# Designing a minibinder against a Dendrolimus chemosensory protein

Target sequence: MKSFIILSCVVVLAFAQKYSGKLDSVDIKELFENDSMKTNIFNCFTEKGTCAPEFQEIKDLLTNPSTIDDNLSEAQLEKFKDAAKYMHEKYRSVYDELAAKNDPTGQWRKKYGLP

Starting binder sequence: SLERKIRRFAELLERLLRSPGGEEAIRDIEEMLEVLEEMKEELFFTFFFMIMAAKSRRARREIMREARRAERAFEEARRLLEAELEEERRRLAS

Predicted starting complex, target first:
């Protein structure tokens, strides 16, 4: 029992360490450039399809904007906002659908300075 | 930051391994579970952006494979810590 806990926790720490700081290296202009995934991801976000586990955290933020402050660090929030502005510019119809479903009054976009 | 959470989780793990049990162990496990969830959230936020900005289908598939492995690792760690928490609570109650 004790050795299983140690091993399990060390593996978790290794994953977290390996990817620590990788968010800063992500180029917003590269988002969604892979067409084969784009439809599946947008269907997940707009609740027209299933969400793979790796997309679920973002979907939860999109569908529950009141949780954004509690769940995102300052750096994550800036990246999230940058991605939202990019979506508004390049994927307007998806952006508008998400806003209509999850921010119908516009209160969350106003709070975060988003269109 | 994720780095601060990594250090805290490792510190709590070391304390747990040297602990004789009791209320201190229970509090440490409870905090470990909280920090674990926070680390998972930050890591998977990062995975999402890495996957969406991947330059090739191969690179994306590799990152998605890593994300699935990480999810299983976090789930297993949570399960084991929750089991240990319940065991410690049982010992204290008897």
């Amino acid at each position: 029992m004790k050795s299983f806990i140690i091993l399990s926790c060390v593996v978790v720490l290794a994953f977290a360490q390996k990817y620590s700081g990788k968010l800063d290296s992500v180029d917003i202009k590269e988002l969604f450039e892979n067409d084969s995934m784009k439809t599946n991801i947008f269907n997940c976000f707009t609740e027209k399809g299933t969400c793979a586990p790796e997309f679920q955290e973002i979907k939860d933020l999109l569908t529950n904007p009141s949780t954004i402050d509690d769940n995102l660090s300052e750096a994550q929030l800036e990246k999230f906002k940058d991605a939202a502005k990019y979506m508004h510019e390049k994927y307007r119809s998806v952006y508008d659908e998400l806003a209509a479903k999850n921010d119908p009054t516009g209160q969350w976009r106003k709070k975060y300075g988003l269109p | 930051s994720l780095e601060r959470k990594i250090r805290r989780f490792a510190e709590l793990l070391e304390r747990l391994l040297r602990s004789p049990g009791g209320e201190e162990a229970i509090r440490d496990i409870e905090e470990m579970l909280e920090v674990l969830e926070e680390m998972k959230e930050e890591l998977f936020f990062t995975f999402f952006f890495m996957i969406m900005a991947a330059k090739s289908r191969r690179a994306r598939r590799e990152i998605m494979r890593e994300a699935r492995r990480a999810e299983r690792a976090f789930e297993e760690a949570r399960r084991l810590l929750e089991a240990e928490l319940e065991e410690e609570r049982r010992r204290l109650a008897s």

All structures here are computed, and every effect on binding is an estimate that no experiment has tested.

## Leu17 to Val

Problem: The starting binder is the reference, the best design so far. What does Leu17 to Val do in its first helix?

Solution: The mutation is predicted to be harmless, with no clear benefit, so the reference stays. Both side chains rest against target Ile6, suggesting that the shorter one suffices.

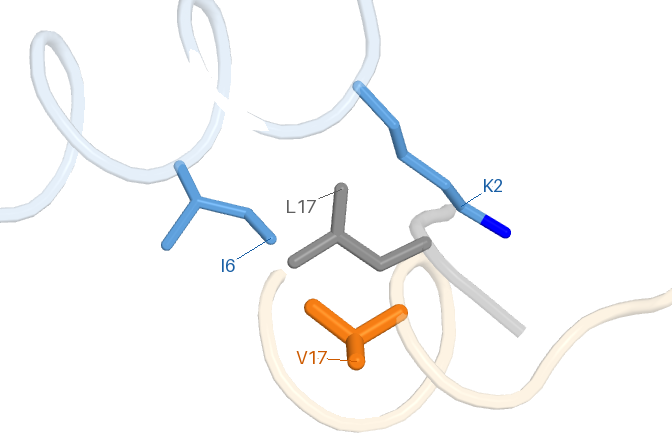
Leu17 to Val near target Lys2 and Ile6, with the old side chain gray, the new one orange and target residues blue. These views use one predicted model apiece and draw its polar contacts as dashes; a bond that most other predictions lack is treated as absent in the text.

## Glu66 to Asp

Problem: How does Glu66 to Asp, in the binder's third helix, fare?

Solution: It is predicted to be helpful, and the variant becomes the reference. Asp keeps the salt bridge to target Lys18 and the hydrogen bond and packing with Tyr19, while adding contact with Phe15. The shorter acid may fit this site more snugly.

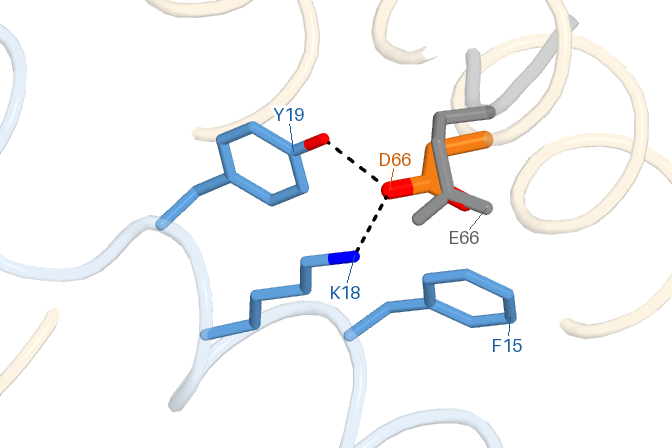
Glu66 to Asp with target Phe15, Lys18 and Tyr19.

## Phe47 to Ile

Problem: What follows from Phe47 to Ile in the binder's second helix?

Solution: The predicted effect is neutral, and the reference stands. Ile lies against target Tyr19 as Phe does, so this contact seems not to need an aromatic ring.

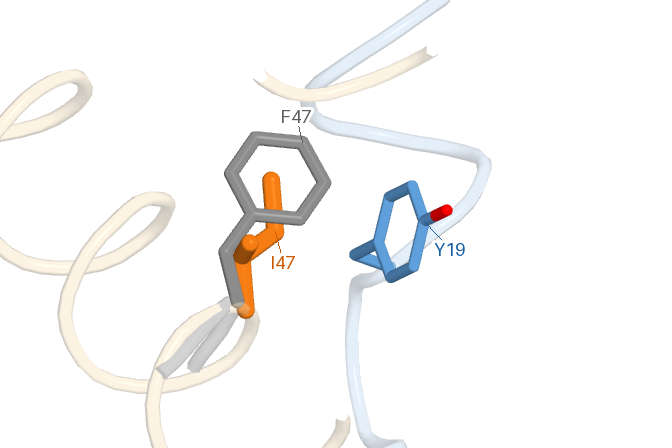
Phe47 to Ile beside target Tyr19.

## Ile6 to Val and Phe49 to Met

Problem: What if the binder takes Ile6 to Val in helix 1 and Phe49 to Met in helix 2?

Solution: The pair is predicted to be harmful and is dropped. Val keeps target Leu13 and Ala16 but loses Gln17. Met keeps target Leu23, Val26 and Leu31 but loses Ile28, Lys79 and Ala83. Thinner packing at either site could be responsible.

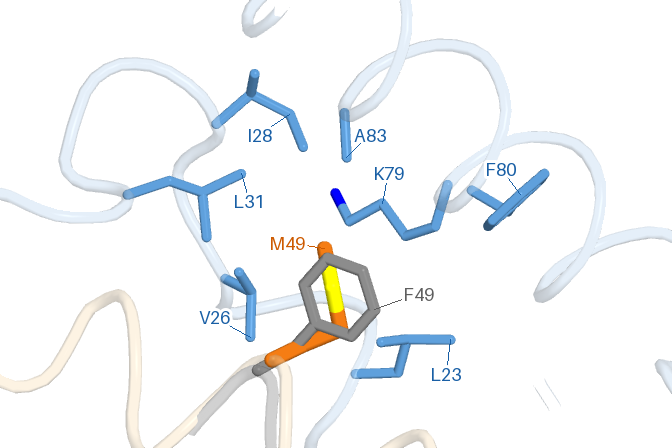
Phe49 to Met among target Leu23, Val26, Ile28, Leu31, Lys79, Phe80 and Ala83.

## Leu43 to Arg

Problem: What does Leu43 to Arg do in the binder's second helix?

Solution: This mutation is predicted to be very harmful and is discarded. Leu nestles against target Phe15, Ala16 and Tyr19, whereas Arg finds no stable partner. A long, charged side chain probably suits this largely nonpolar patch poorly.

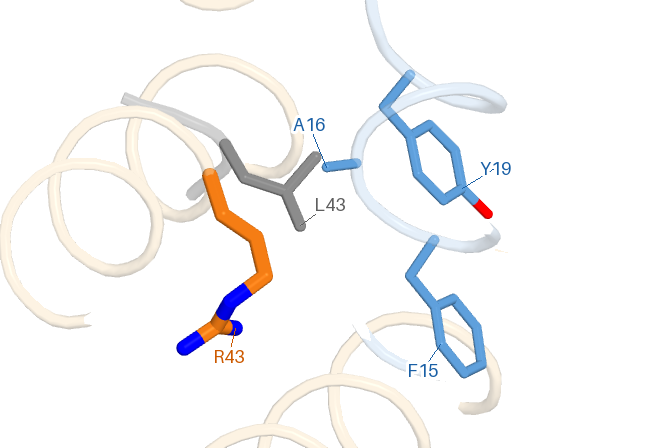
Leu43 to Arg near target Phe15, Ala16 and Tyr19.

## Phe45 to Tyr and Met50 to Glu

Problem: How do Phe45 to Tyr and Met50 to Glu, both in binder helix 2, fare together?

Solution: They are predicted to be strongly harmful, so the reference stays. Phe45 sits among target Leu23, Ile58, Leu61, Leu72, Gln76 and Phe80, while Tyr retains only Gln76. Glu, like Met, touches target Tyr19 and Lys22. The pocket may resist a hydroxyl, though the new charge could also contribute.

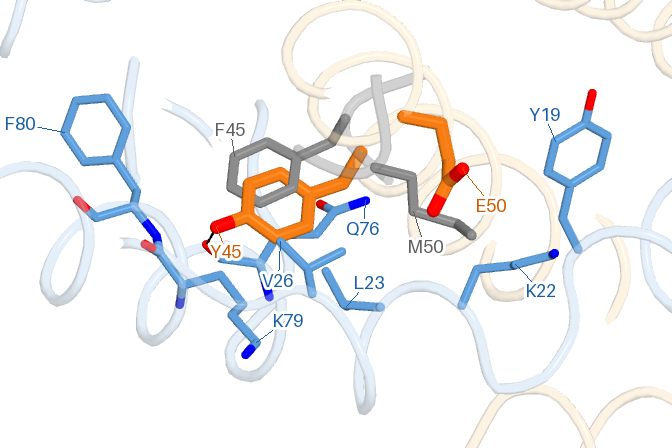
Phe45 to Tyr and Met50 to Glu with target Tyr19, Lys22, Leu23, Gln76 and Phe80.

## Glu84 to Ser

Problem: Does Glu84 to Ser, late in the binder's third helix, matter?

Solution: The change is predicted to be harmless but brings no gain, and is not kept. Glu leans on target Ile5 and Ser only grazes it, so this contact seems dispensable.

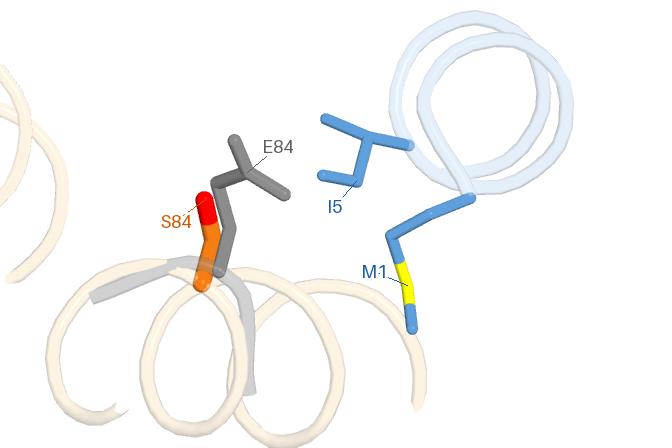
Glu84 to Ser near target Met1 and Ile5.

## Glu41 to Ser and Ile51 to Lys

Problem: What comes of Glu41 to Ser with Ile51 to Lys in binder helix 2?

Solution: The combination is predicted to be harmful and is set aside. Ser removes an acid near target Glu57, which should ease repulsion. However, Lys loses Ile's contact with target Met37 and touches Glu54 without forming a salt bridge. The backbone hydrogen bond from binder Met52 to target Phe32 also disappears. These losses may outweigh any relief.

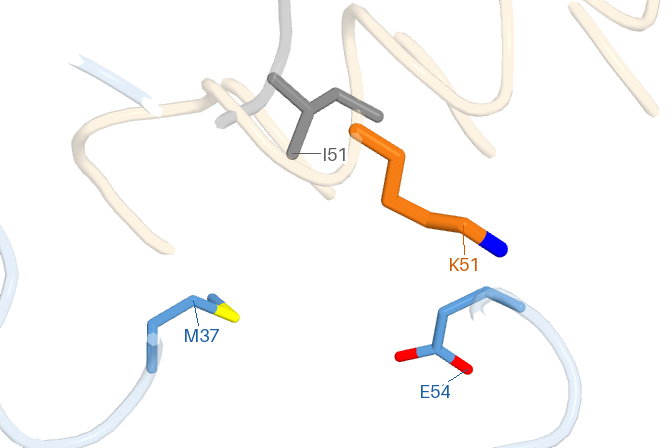
Ile51 to Lys with target Met37 and Glu54.

## Glu71 to Asp

Problem: What is the effect of Glu71 to Asp in the binder's third helix?

Solution: A harmful effect is predicted, and the reference is unchanged. Glu reaches target Pro53, but Asp makes no lasting contact. It probably falls short while still carrying negative charge near an acidic stretch of the target.

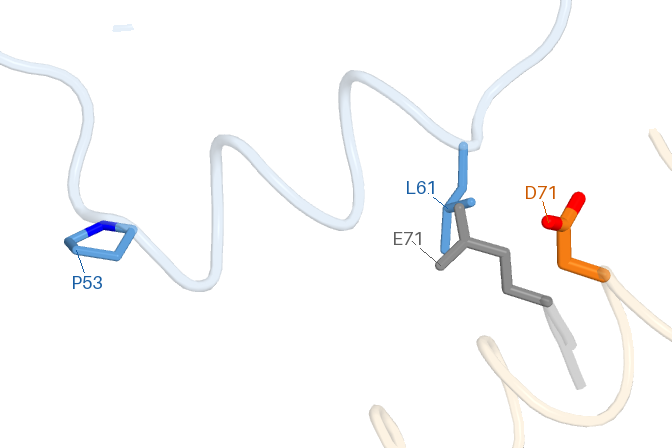
Glu71 to Asp near target Pro53 and Leu61.

## Phe44 to Lys

Problem: How does the binder respond to Phe44 to Lys in helix 2?

Solution: The mutation is predicted to be harmful and is not adopted. Phe covers target Pro53, Glu54 and Glu57. Lys gains a salt bridge to Glu57 but leaves the other two, so the ring's broad packing appears to be worth more than the charge pair.

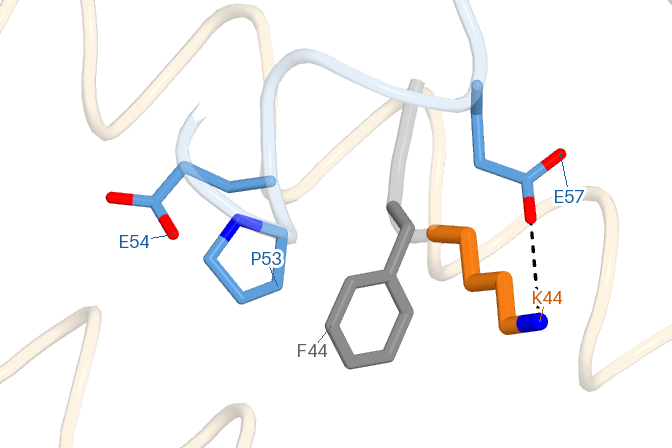
Phe44 to Lys with target Pro53, Glu54 and Glu57.

## Phe49 to Tyr and Ala73 to Ser

Problem: What happens with Phe49 to Tyr in binder helix 2 and Ala73 to Ser in helix 3?

Solution: Together they are predicted to be harmful, and neither is kept. Tyr hydrogen-bonds to the backbone of target Lys79 but loses Ile28, while position 73 trades target Val11 for Phe15. Either hydroxyl might be costly in such nonpolar surroundings.

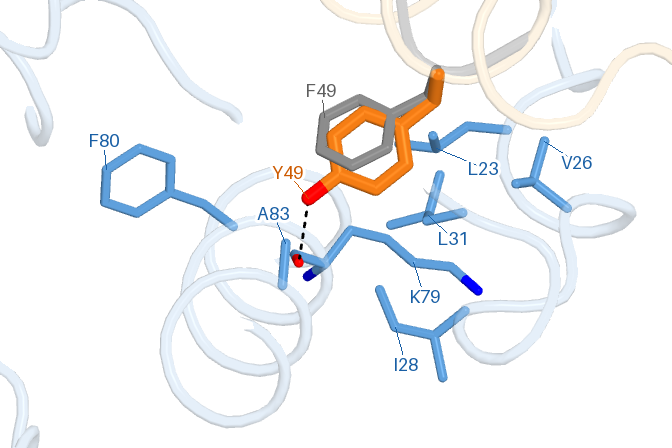
Phe49 to Tyr among target Leu23, Val26, Ile28, Leu31, Lys79 and Ala83.

## Glu71 to Arg

Problem: What does Glu71 to Arg do in the binder's third helix?

Solution: This variant is predicted to be helpful and takes over as the reference, retaining Asp66. Arg touches target Pro53 just as Glu does, so its direct contacts do not explain the gain. Positive charge plausibly suits nearby target Glu54 and Glu57. Binder Glu41 also no longer sits close to Glu57.

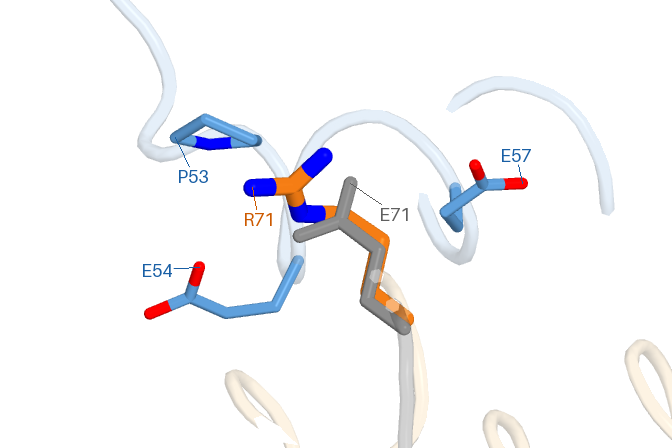
Glu71 to Arg with target Pro53, Glu54 and Glu57.

## Leu16 to Val and Glu62 to Asn

Problem: How does the binder fare with Leu16 to Val in helix 1 and Glu62 to Asn in helix 3?

Solution: The pair is predicted to be neutral, leaving the reference in place. Leu and Val both merely brush target Lys2. Asn gives up the salt bridge to target Lys18, perhaps cheaply because binder Asp66 also pairs with that lysine.

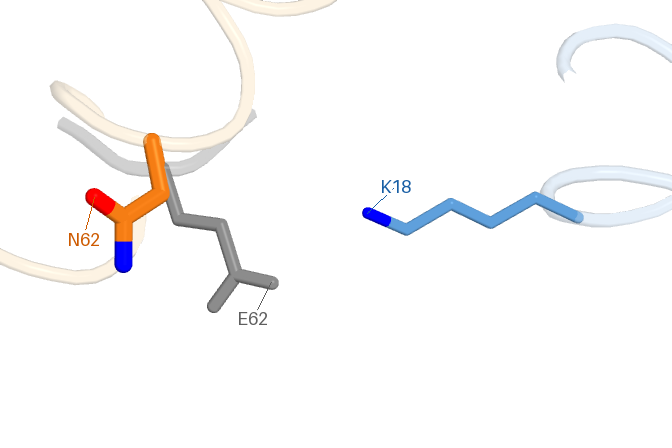
Glu62 to Asn near target Lys18.

## Glu41 to Gly and Met64 to Arg

Problem: What results from Glu41 to Gly in binder helix 2 with Met64 to Arg in helix 3?

Solution: The pair is predicted to be helpful, and both mutations join the reference. Gly gives up Glu's contact with target Leu61 and hydrogen bond to Asn71. Arg exchanges Met's contact with target Met37 for a salt bridge to Glu54. Both make the binder less negative near an acidic surface, a plausible benefit, but their contributions cannot be separated.

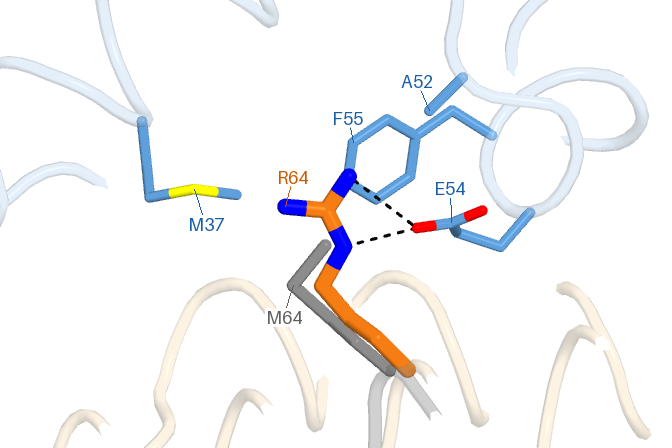
Met64 to Arg with target Met37, Ala52, Glu54 and Phe55.

## Ile63 to Trp

Problem: What does Ile63 to Trp bring to the binder's third helix?

Solution: It is predicted to be harmful and goes no further. Trp presses against target Tyr19, which Ile hardly reaches, while binder Ile51 loses target Glu54. The contacts offer no clear explanation, though the bulky ring may disturb its neighbors.

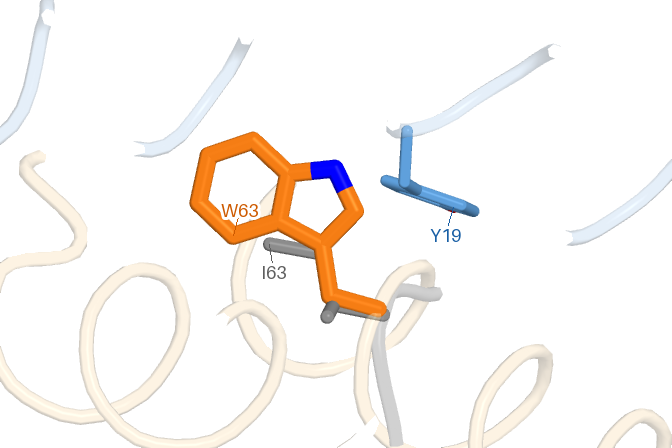
Ile63 to Trp beside target Tyr19.

## Asp66 to Ala

Problem: What is the outcome of Asp66 to Ala in binder helix 3?

Solution: Ala is predicted to be harmful, so Asp stays. The salt bridge to target Lys18 and hydrogen bond to Tyr19 vanish, and only faint contact with Phe15 and Tyr19 remains. Asp's advantage over Glu therefore seems to depend on keeping the carboxylate as well as being shorter.

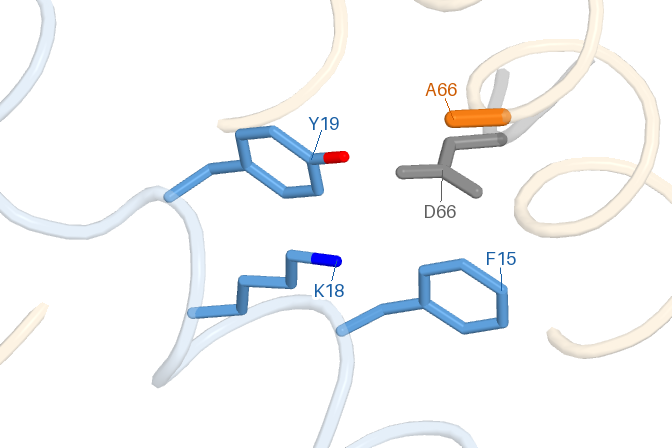
Asp66 to Ala with target Phe15, Lys18 and Tyr19.

## Phe49 to Leu and Glu76 to Thr

Problem: How do Phe49 to Leu in binder helix 2 and Glu76 to Thr in helix 3 combine?

Solution: The prediction is that they are harmful, and the reference holds. Thr makes firmer contact with target Ser8, but Leu loses target Leu23, Ile28 and Ala83. Every replacement of Phe49 sheds some packing, hinting that Phe fits best, although each comes with a second mutation.

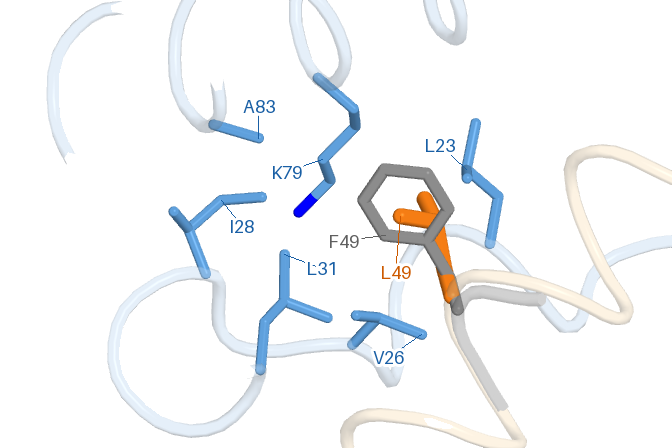
Phe49 to Leu among target Leu23, Val26, Ile28, Leu31, Lys79 and Ala83.

## Leu43 to Thr

Problem: What happens with Leu43 to Thr in the binder's second helix?

Solution: Thr is predicted to be harmless, though no improvement, and Leu stays. It only skims target Phe15 and Ala16 and loses Tyr19. Since reduced packing is tolerated here, the earlier penalty for Arg probably reflects its charge or size.

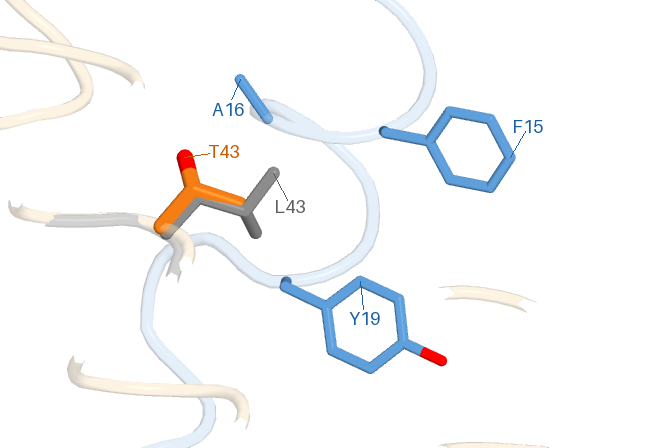
Leu43 to Thr near target Phe15, Ala16 and Tyr19.

## Met52 to Trp and Ala53 to Ile

Problem: What do Met52 to Trp and Ala53 to Ile do at the end of binder helix 2?

Solution: They are predicted to be very harmful and are discarded. Trp keeps Met's contacts with target Leu31, Phe32, Met37 and Ile41 and adds a hydrogen bond to the Leu31 backbone. Ile meets target Glu30 and Leu31 more fully than Ala. Further along, however, binder Lys40 loses its salt bridge to target Glu57, and binder Phe44 and Phe45 lose target Glu54 and Leu61, respectively. The added bulk may shift the helix.

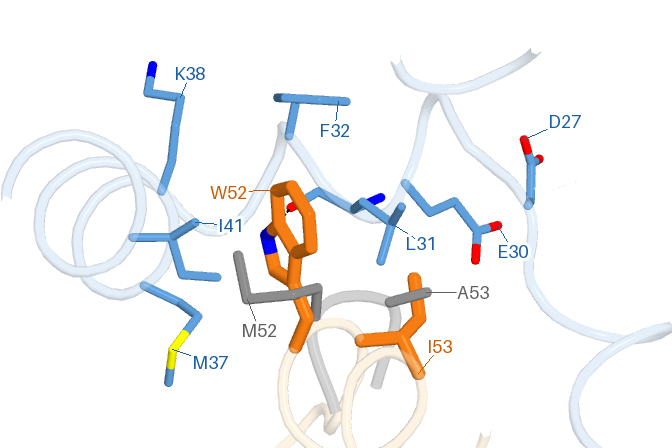
Met52 to Trp and Ala53 to Ile with target Glu30, Leu31, Phe32, Met37 and Ile41.

## The final design

The best design carries Glu41 to Gly, Met64 to Arg, Glu66 to Asp and Glu71 to Arg. It is predicted to bind far better than the starting binder, and its interface is modeled with confidence.

Final binder sequence: SLERKIRRFAELLERLLRSPGGEEAIRDIEEMLEVLEEMKGELFFTFFFMIMAAKSRRARREIRRDARRARRAFEEARRLLEAELEEERRRLAS

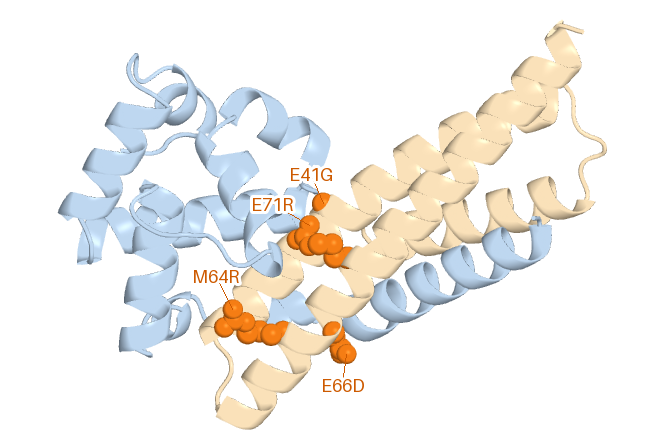
The final complex, with the target pale blue, the binder pale orange and side chains that differ from the start as orange spheres.

## What this target wants from a binder

The predictions favor a hydrophobic second helix at the heart of the interface. Binder Phe45 and Phe49 fill neighboring pockets around target Leu23, Phe48 meets target Phe55 and Ile58, and Met52 meets target Leu31 and Phe32. Binder Phe44 does better as a ring than as a lysine.

Around this core, they favor matched charges. Binder position 66 suits a short acid that engages target Lys18 and Tyr19. The target's acidic patch suits basic partners: in the final model, binder Arg64 pairs with target Glu54, while binder Lys40 and Arg71 pair with target Glu57. Binder positions 17, 43, 47 and 84 tolerate the smaller residues tried.

The predictions argue against Arg at binder position 43, an acid at 71 and Trp at 63. Less certainly, because the mutations come in pairs, they discourage replacing Phe45 or Phe49, adding charge at 50 or 51, and enlarging 52 and 53. A new hydrogen bond or salt bridge is not enough to improve these models when the surrounding packing suffers.